# Antibody Fv variants against a Methanococcus nitrogen fixation-related protein

The target was a nitrogen fixation-related protein from Methanococcus.

Target sequence: MESLKVAIASTDGVNVNMHFGAATHFLIFEIKDNVAEFLEFRENPTKHIKDHTDRWNYALELLKDCGAIFCSRMGDHPKSVLEGKGMKVVMTENTLKDALKEFLTA

Starting Fv, numbered sequentially along each chain: VH: QVQLVQSGAEVKKPGASVKVSCKAFGYIFIFYSIHWVRQAPGQGLEWVGWIGMLLDTTNYAQKFQGRVTMTRDTSISTAYMELSRLRSDDTAVYYCARENSKYKSLDIWGQGTMVTVSS VL: DIQMTQSPSSVSASVGDRVTIACRASESSEDPLNWYQQRPGKAPQLLIYAVDKLESGVPSRFSGSGSGTDFTLTINSLQPEDFATYYCQQRYNTRITFGGGTKLEIK

The two are predicted to dock like this:
């Protein structure tokens, strides 16, 4: 498999600590040959989007190039939609390091 | 202003260790990897290793495996390279360099740290 | 690891000349090829990234080209300040390999 982009909902760059629907940004990593590298920070302006459906639709578009999402919690409907598109959903409160290590060994 | 500032020159005897620091300014430290690159007098550039700041993961050139350790302290935005069991052919200028996350180029370089190993 | 062969190892040229430096990788990489300039007594500086893109502040007389395993750096009107050593650099899975360098002397 070539490279895979993963999105992580984190406020501190240490822990997976944000709910998908509340995350104001995502850290994007590229995984290639069992190595994870930070790529970029993506803003998710949830505060400026009042409609609940519009918020998670924006996040879906923002992350459409990702194959996995790490967050502390996610609602059942967004989860079903993302998994239906082939995205892996990892709900965890581990550190970014531990969560990515587990993902790489699975 | 984005820059990397390294610790001062070191003179060491064979068998000793050296630890060079590299302090980052003007950017978010944990979002960029750092490479260490050395240059012996009159020689070309030689890659020593890489450290990813966010995950604290490392990858070393084979010739340094077992003698080099790269670390970082995110609270002071500083990367470190420690080289042990020094020998005279470790005499070189040691550079830290920031890796651009998109193009994977070394877009910011420290000023270099001269390490001299002599008896 | 990818081996980088850089040629020539040195070149003497006159102001105004066109100089071409070649870099060949033993195998291709998905990461782009980069070029660095190092003036005597100074740290290296990024010159060209992503094969053909000039770093900010680099004069337009510099250009890069190539693909796969074969890359070139061209200086189209050599100036006195271009006296330096030039390195190509390839990357594979966090690892870096530099070419051996090309020392450019102005005559």
């Amino acid at each position: 498999m070539e490279s895979l982009k993963v999105a992580i909902a984190s406020t501190d760059g240490v822990n997976v600590n944000m709910h998908f629907g509340a995350a104001t940004h995502f850290l994007i990593f590229e995984i290639k040959d069992n190595v994870a590298e930070f790529l970029e920070f993506r803003e998710n302006p949830t505060k400026h989007i009042k409609d609940h459906t519009d918020r998670w639709n924006y996040a879906l578009e923002l992350l459409k190039d990702c194959g996995a999402i790490f967050c502390s919690r996610m609602g059942d409907h967004p989860k079903s939609v993302l998994e239906g598109k082939g995205m892996k959903v990892v709900m965890t409160e581990n550190t970014l390091k531990d969560a990515l290590k587990e993902f790489l060994t699975a | 202003q984005v820059q990397l500032v390294q610790s001062g020159a070191e003179v060491k005897k064979p068998g000793a260790s050296v630890k060079v620091s590299c302090k980052a300014f003007g950017y978010i430290f944990i979002f960029y990897s750092i490479h260490w690159v050395r240059q012996a007098p009159g020689q070309g550039l030689e890659w020593v290793g890489w450290i990813g700041m966010l995950l604290d993961t490392t990858n070393y050139a084979q010739k340094f495996q077992g003698r080099v350790t790269m670390t970082r302290d995110t609270s002071i935005s500083t990367a470190y390279m420690e080289l042990s069991r020094l020998r005279s052919d470790d005499t070189a200028v040691y550079y830290c360099a920031r890796e651009n996350s998109k193009y994977k180029s070394l877009d910011i370089w420290g000023q270099g740290t001269m390490v001299t190993v002599s008896s | 690891d990818i081996q980088m062969t850089q040629s020539p190892s040195s070149v003497s040229a006159s102001v105004g000349d066109r100089v071409t430096i070649a870099c060949r990788a033993s195998e291709s990489s998905e990461d782009p090829l980069n070029w660095y300039q190092q003036r005597p007594g100074k740290a290296p500086q990024l010159l060209i990234y992503a094969v053909d893109k000039l770093e900010s502040g680099v004069p337009s007389r510099f250009s890069g080209s190539g693909s796969g395993t074969d890359f070139t750096l061209t200086i189209n009107s050599l100036q006195p300040e271009d006296f330096a050593t030039y390195y190509c650099q390839q990357r594979y899975n966090t690892r870096i390999t530099f070419g051996g360098g090309t020392k450019l002397e102005i005559k």

All structures and outcomes were computed predictions, not laboratory measurements.

## Light E30W and R91Y

The model suggested that light E30W with R91Y hindered recognition of the target. In the parent sequence, light E30 (CDR-L1) and R91 (CDR-L3) formed salt bridges with target K32 and E37, respectively. Neutral aromatic rings could preserve neither charge pair, and the mutant was not placed reliably.

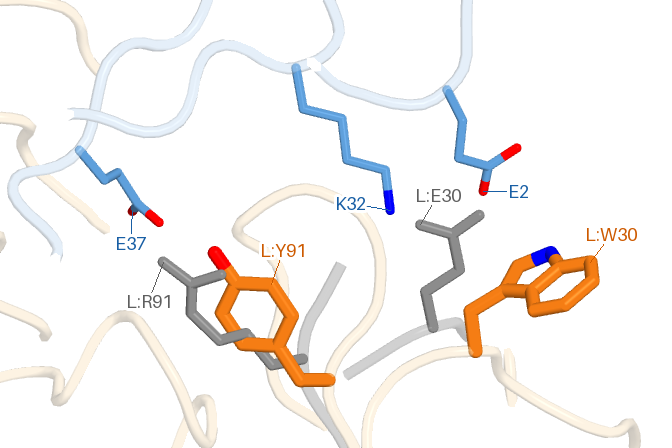
Light E30W and R91Y near target E2, K32 and E37, with old side chains gray, new ones orange and target residues blue. Only one of the repeated predictions is pictured each time, with dashes for its possible hydrogen bonds; the discussion ignores those that don't recur across predictions.

## Heavy L54Y and light Y92N

In a word, the prediction for heavy L54Y with light Y92N was worse. Heavy L54 (CDR-H2) had rested against target G13, F29 and L96, while light Y92 (CDR-L3) grazed target D33. Tyrosine may have crowded the hydrophobic patch, but the mutant's pose was uncertain and neither edit was tested alone.

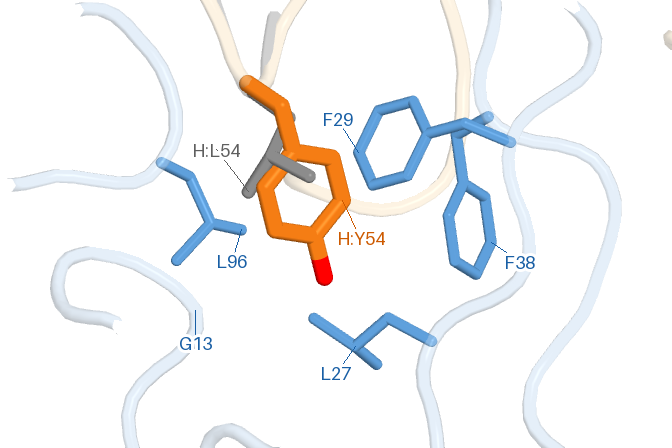
Heavy L54Y laid onto the parent pose, with target G13, F29 and L96.

## Heavy W50K

Heavy W50K was a probable impairment. Heavy W50 (CDR-H2) had only brushed target E37, too little to explain the result. Although lysine could in principle pair with that glutamate, no dependable pose emerged.

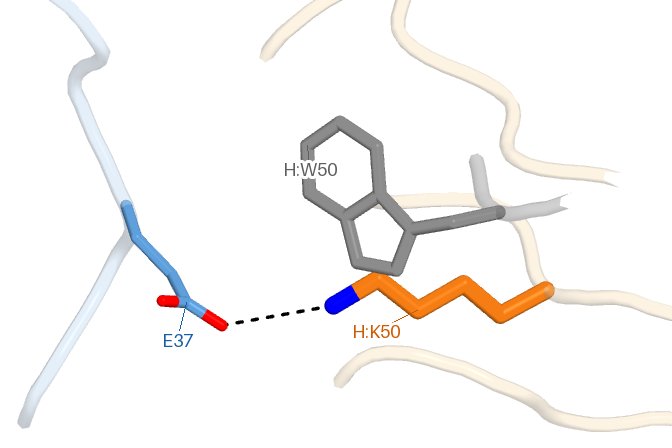
Heavy W50K beside target E37.

## Heavy L54F and light R91K

With heavy L54F and light R91K, the complex was predicted to form less readily. Its geometry was unresolved, although both edits were conservative. Phenylalanine may have been too bulky beside target F29 and L96, or lysine may have failed to reproduce arginine's bridge to target E37.

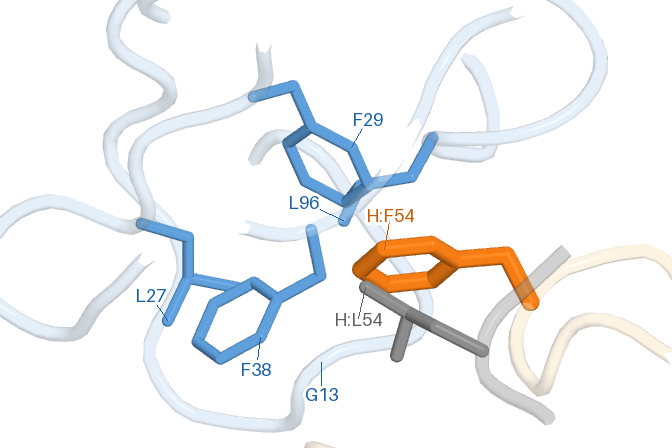
Heavy L54F laid onto the parent pose, with target G13, F29 and L96.

## Light R91Y

Modelling suggested that light R91Y alone hindered recognition. It removed the positive charge paired with target E37 and left no reliable pose, implying that the arginine helped anchor the light chain.

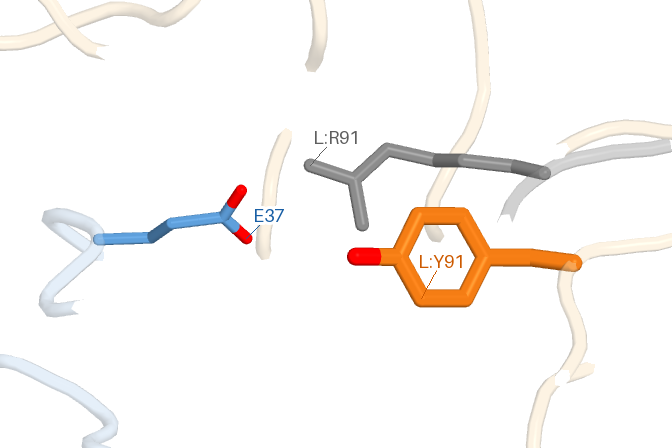
Light R91Y beside target E37.

## Heavy L55Y and light Y92L

The computed verdict on heavy L55Y with light Y92L was worse. Heavy L55 (CDR-H2) had nestled between target F29 and the helical residues L96, K97 and L100. That space may have suited leucine better than tyrosine, although the mutant's placement was uncertain and the light edit near target D33 could have contributed.

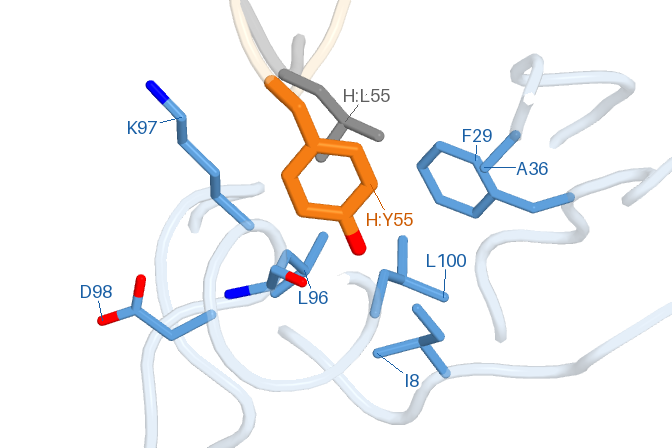
Heavy L55Y laid onto the parent pose, with target F29, L96, K97 and L100.

## Heavy L55H and light R91Y

Heavy L55H with light R91Y was a probable impairment. A polar ring replaced the leucine facing the target helix, the charge facing target E37 was removed, and no clear pose resulted. Because light R91Y was unfavorable alone, the histidine's effect remained unknown.

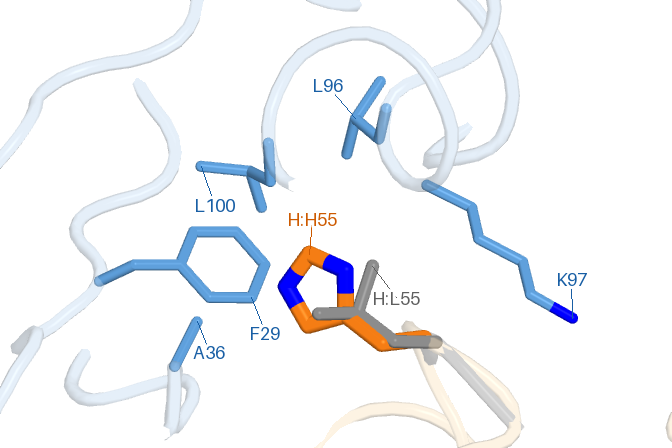
Heavy L55H laid onto the parent pose, with target F29, L96, K97 and L100.

## Heavy L54T and light E30Q

With heavy L54T and light E30Q, the complex was predicted to form about as readily. The smaller threonine retained only target F29, and glutamine gave up the salt bridge to target K32. Light N93 now met target K32, while light T94 left target E37. The lost contacts appeared dispensable or offset, and the parent sequence stayed unchanged.

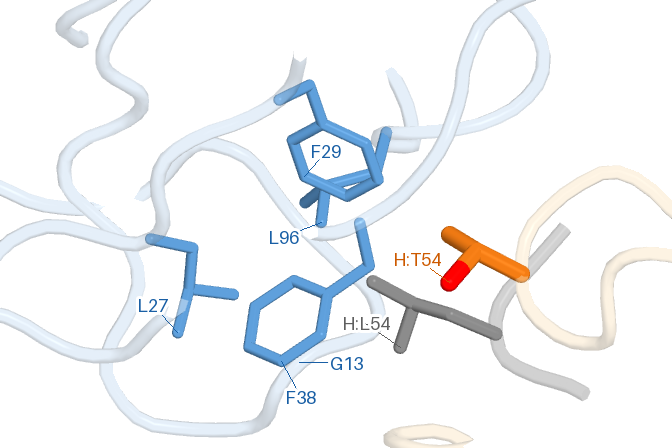
Heavy L54T with target G13, F29 and L96.

## Heavy F31L and light T94Y

The model suggested that heavy F31L with light T94Y enhanced recognition. The pose shifted, and heavy residue 31 (CDR-H1) exchanged target L27 for F29 while keeping F38. Light T94 (CDR-L3) had leaned on target E37; the longer tyrosine hydrogen-bonded to target D33 and the K32 backbone, and lay against D33 and V35. Heavy L55 traded target K97 for A36, and heavy framework R72 approached the like-charged K97. The edits' contributions could not be separated, and both entered the parent sequence.

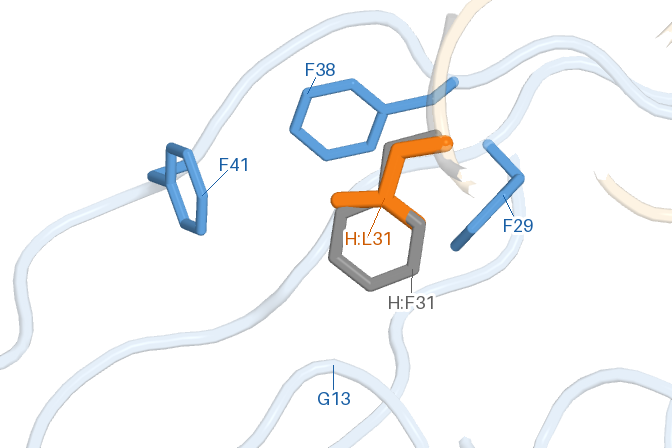
Heavy F31L with target G13, F29, F38 and F41, the old binder laid onto the new pose.

## Light V51N and Y94G

In a word, the prediction for light V51N with Y94G was worse. Light residue 51 (CDR-L2) made no persistent target contact in either form. Glycine erased tyrosine's hydrogen bonds and packing around target K32, D33 and V35, making it the likelier cause.

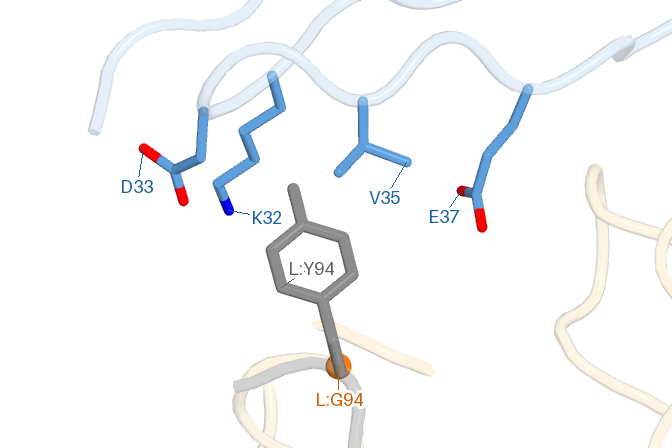
Light Y94G with target K32, D33, V35 and E37.

## Heavy S101G

Heavy S101G was a probable improvement. This CDR-H3 serine had rested on target E37, whereas glycine only skimmed target F38 and L39. Heavy L55 regained target K97 as heavy D56 lost its salt bridge to that lysine. These contacts did not readily explain the gain; glycine's backbone freedom may have let the loop settle. The edit was carried forward.

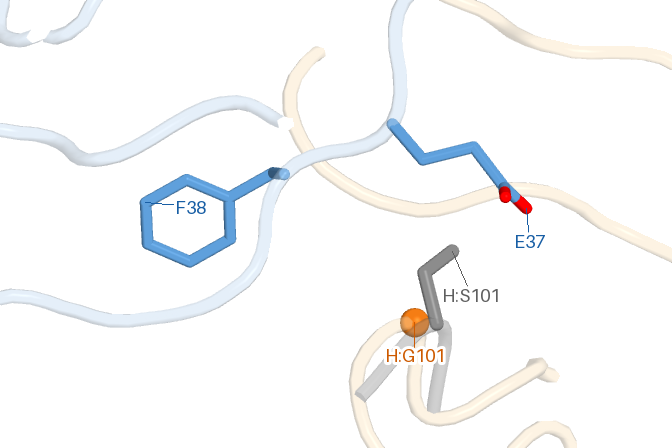
Heavy S101G beside target E37 and F38.

## Heavy L31V and K104H

With heavy L31V and K104H, the complex was predicted to form less readily. Valine kept target F38 but exchanged F41 for F29. Heavy K104 (CDR-H3) had bridged target E30 and E37, whereas the shorter, mostly neutral histidine scarcely reached E37. Losing those charge pairs plausibly outweighed new packing elsewhere, including heavy I30 against target G13.

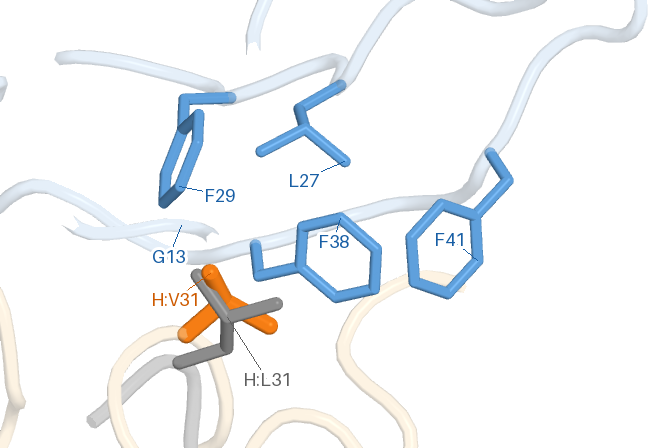
Heavy L31V with target F29, F38 and F41.

## Heavy W50M and light Y94N

Modelling suggested that heavy W50M with light Y94N hindered recognition. Both aromatic residues had lain against target V35, and light Y94 had also hydrogen-bonded to target K32 and D33. Neither smaller replacement held a steady contact, perhaps for lack of reach. Heavy L54 also lost target L96 and heavy K104 lost target E30, although heavy D56 regained target K97.

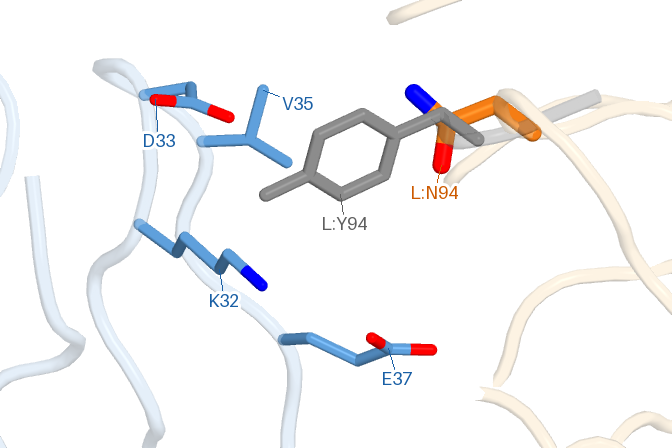
Light Y94N with target K32, D33, V35 and E37.

## Heavy L54Q and E99N

The computed verdict on heavy L54Q with E99N was far better. Glutamine kept leucine's packing against target F29 and L96, gave up K97 and added a hydrogen bond to the target G13 backbone. In CDR-H3, heavy E99 had held a negative charge near target E37; neutral asparagine replaced that likely repulsion with a hydrogen bond. Heavy I30 gained target G13 and V14, while light Y94 released target D33. Either edit could have driven the gain, and both joined the parent sequence.

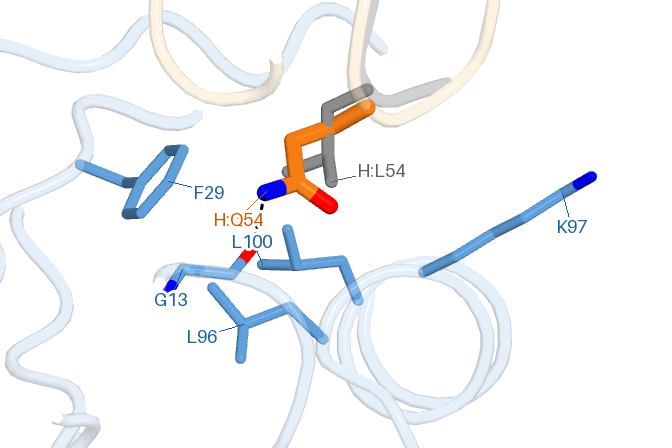
Heavy L54Q with target G13, F29, L96 and K97.

## Heavy I30L

Heavy I30L was probably neutral. This CDR-H1 residue kept target V14 but lost G13, while heavy Q54 gained target L100. The target loop appeared to tolerate either aliphatic shape, and the parent sequence kept isoleucine.

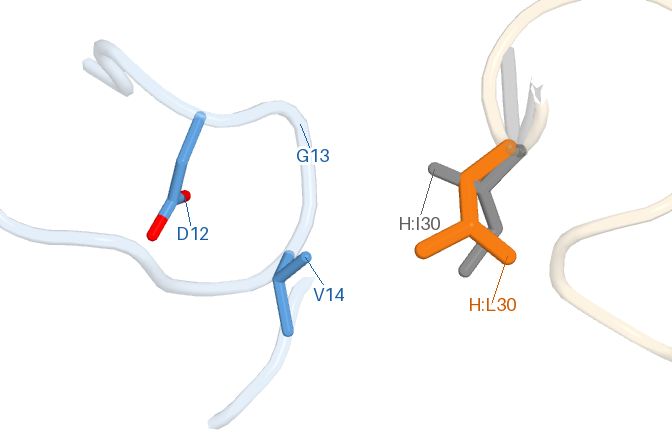
Heavy I30L beside target D12, G13 and V14.

## Heavy L31D

With heavy L31D, the complex was predicted to form far less readily. Leucine had occupied a hydrophobic patch formed by target G13, L27, F38 and F41. The mutant had no trustworthy pose, probably reflecting the cost of stripping water from a carboxylate at a nonpolar surface.

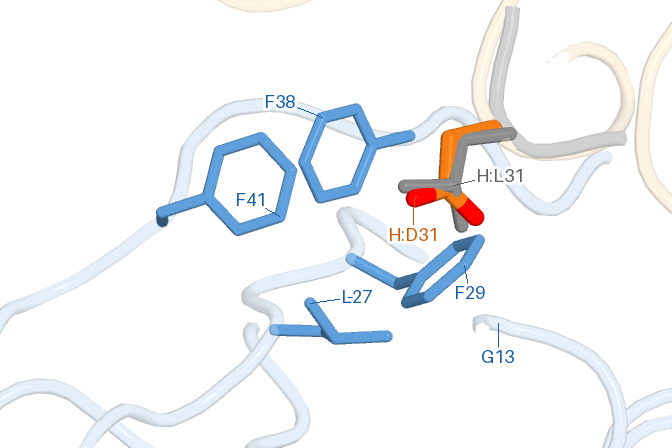
Heavy L31D laid onto the parent pose, with target G13, L27, F38 and F41.

## Heavy L31H and Y32G

The model suggested that heavy L31H with Y32G greatly hindered recognition. Both original CDR-H1 residues had pressed against target F38. Histidine added polarity while glycine removed an aromatic ring, and either could account for the lack of a settled pose.

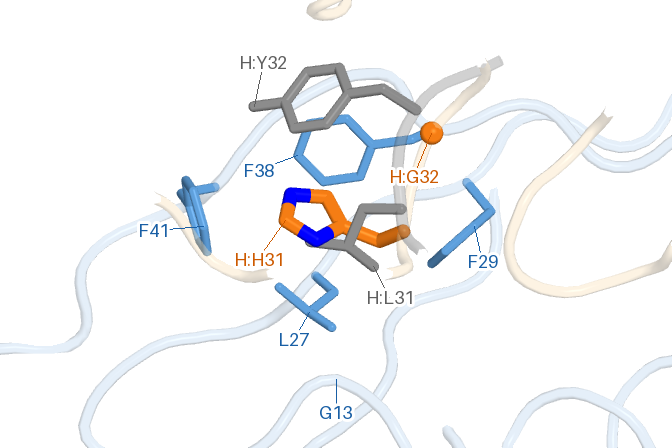
Heavy L31H and Y32G with target L27, F38 and F41.

## Heavy L31K and Y32W

In brief, the prediction for heavy L31K with Y32W was far worse. The mutant could not be positioned with confidence. Lysine, like aspartate, probably suited the nonpolar patch around target F38 poorly, although the larger tryptophan may also have crowded it.

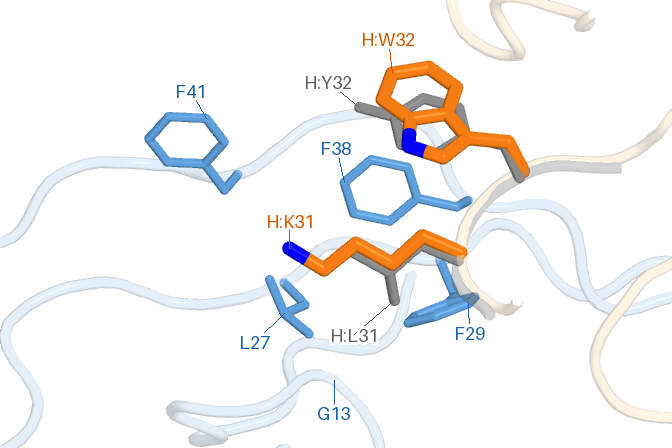
Heavy L31K and Y32W with target L27, F38 and F41.

## Final design and target preferences

The best design carried heavy F31L, L54Q, E99N and S101G with light T94Y. It ranked far above the start, and its interface was predicted with confidence.

Final Fv: VH: QVQLVQSGAEVKKPGASVKVSCKAFGYIFILYSIHWVRQAPGQGLEWVGWIGMQLDTTNYAQKFQGRVTMTRDTSISTAYMELSRLRSDDTAVYYCARNNGKYKSLDIWGQGTMVTVSS VL: DIQMTQSPSSVSASVGDRVTIACRASESSEDPLNWYQQRPGKAPQLLIYAVDKLESGVPSRFSGSGSGTDFTLTINSLQPEDFATYYCQQRYNYRITFGGGTKLEIK

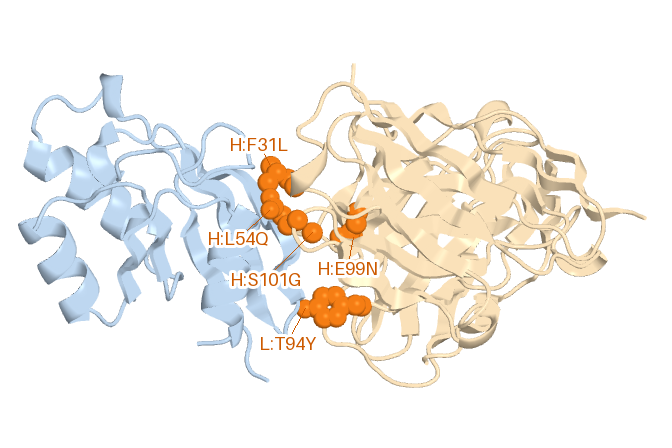
The final complex, with the target pale blue, the binder pale orange and side chains differing from the start as orange spheres.

On the target's hydrophobic surface, the predictions favored leucine at heavy 31 against target L27, F38 and F41, flanked by an aliphatic residue at heavy 30 and tyrosine at heavy 32. Glutamine at heavy 54 combined packing with a backbone hydrogen bond, while heavy L55 met the target helix.

Around target E37, they favored positive charges and hydrogen-bond donors, namely light R91, heavy K104 and heavy N99, with glycine at heavy 101. Tyrosine at light 94 supplied the reach to target V35 and the K32 backbone.

The predictions disfavored charge at heavy 31 and tyrosine at light 91. Evidence from paired edits also argued against aromatic residues at heavy 54 or 55, an acid at heavy 99, histidine at heavy 104 and small side chains at light 94, and neither mutant that replaced heavy W50 was favored.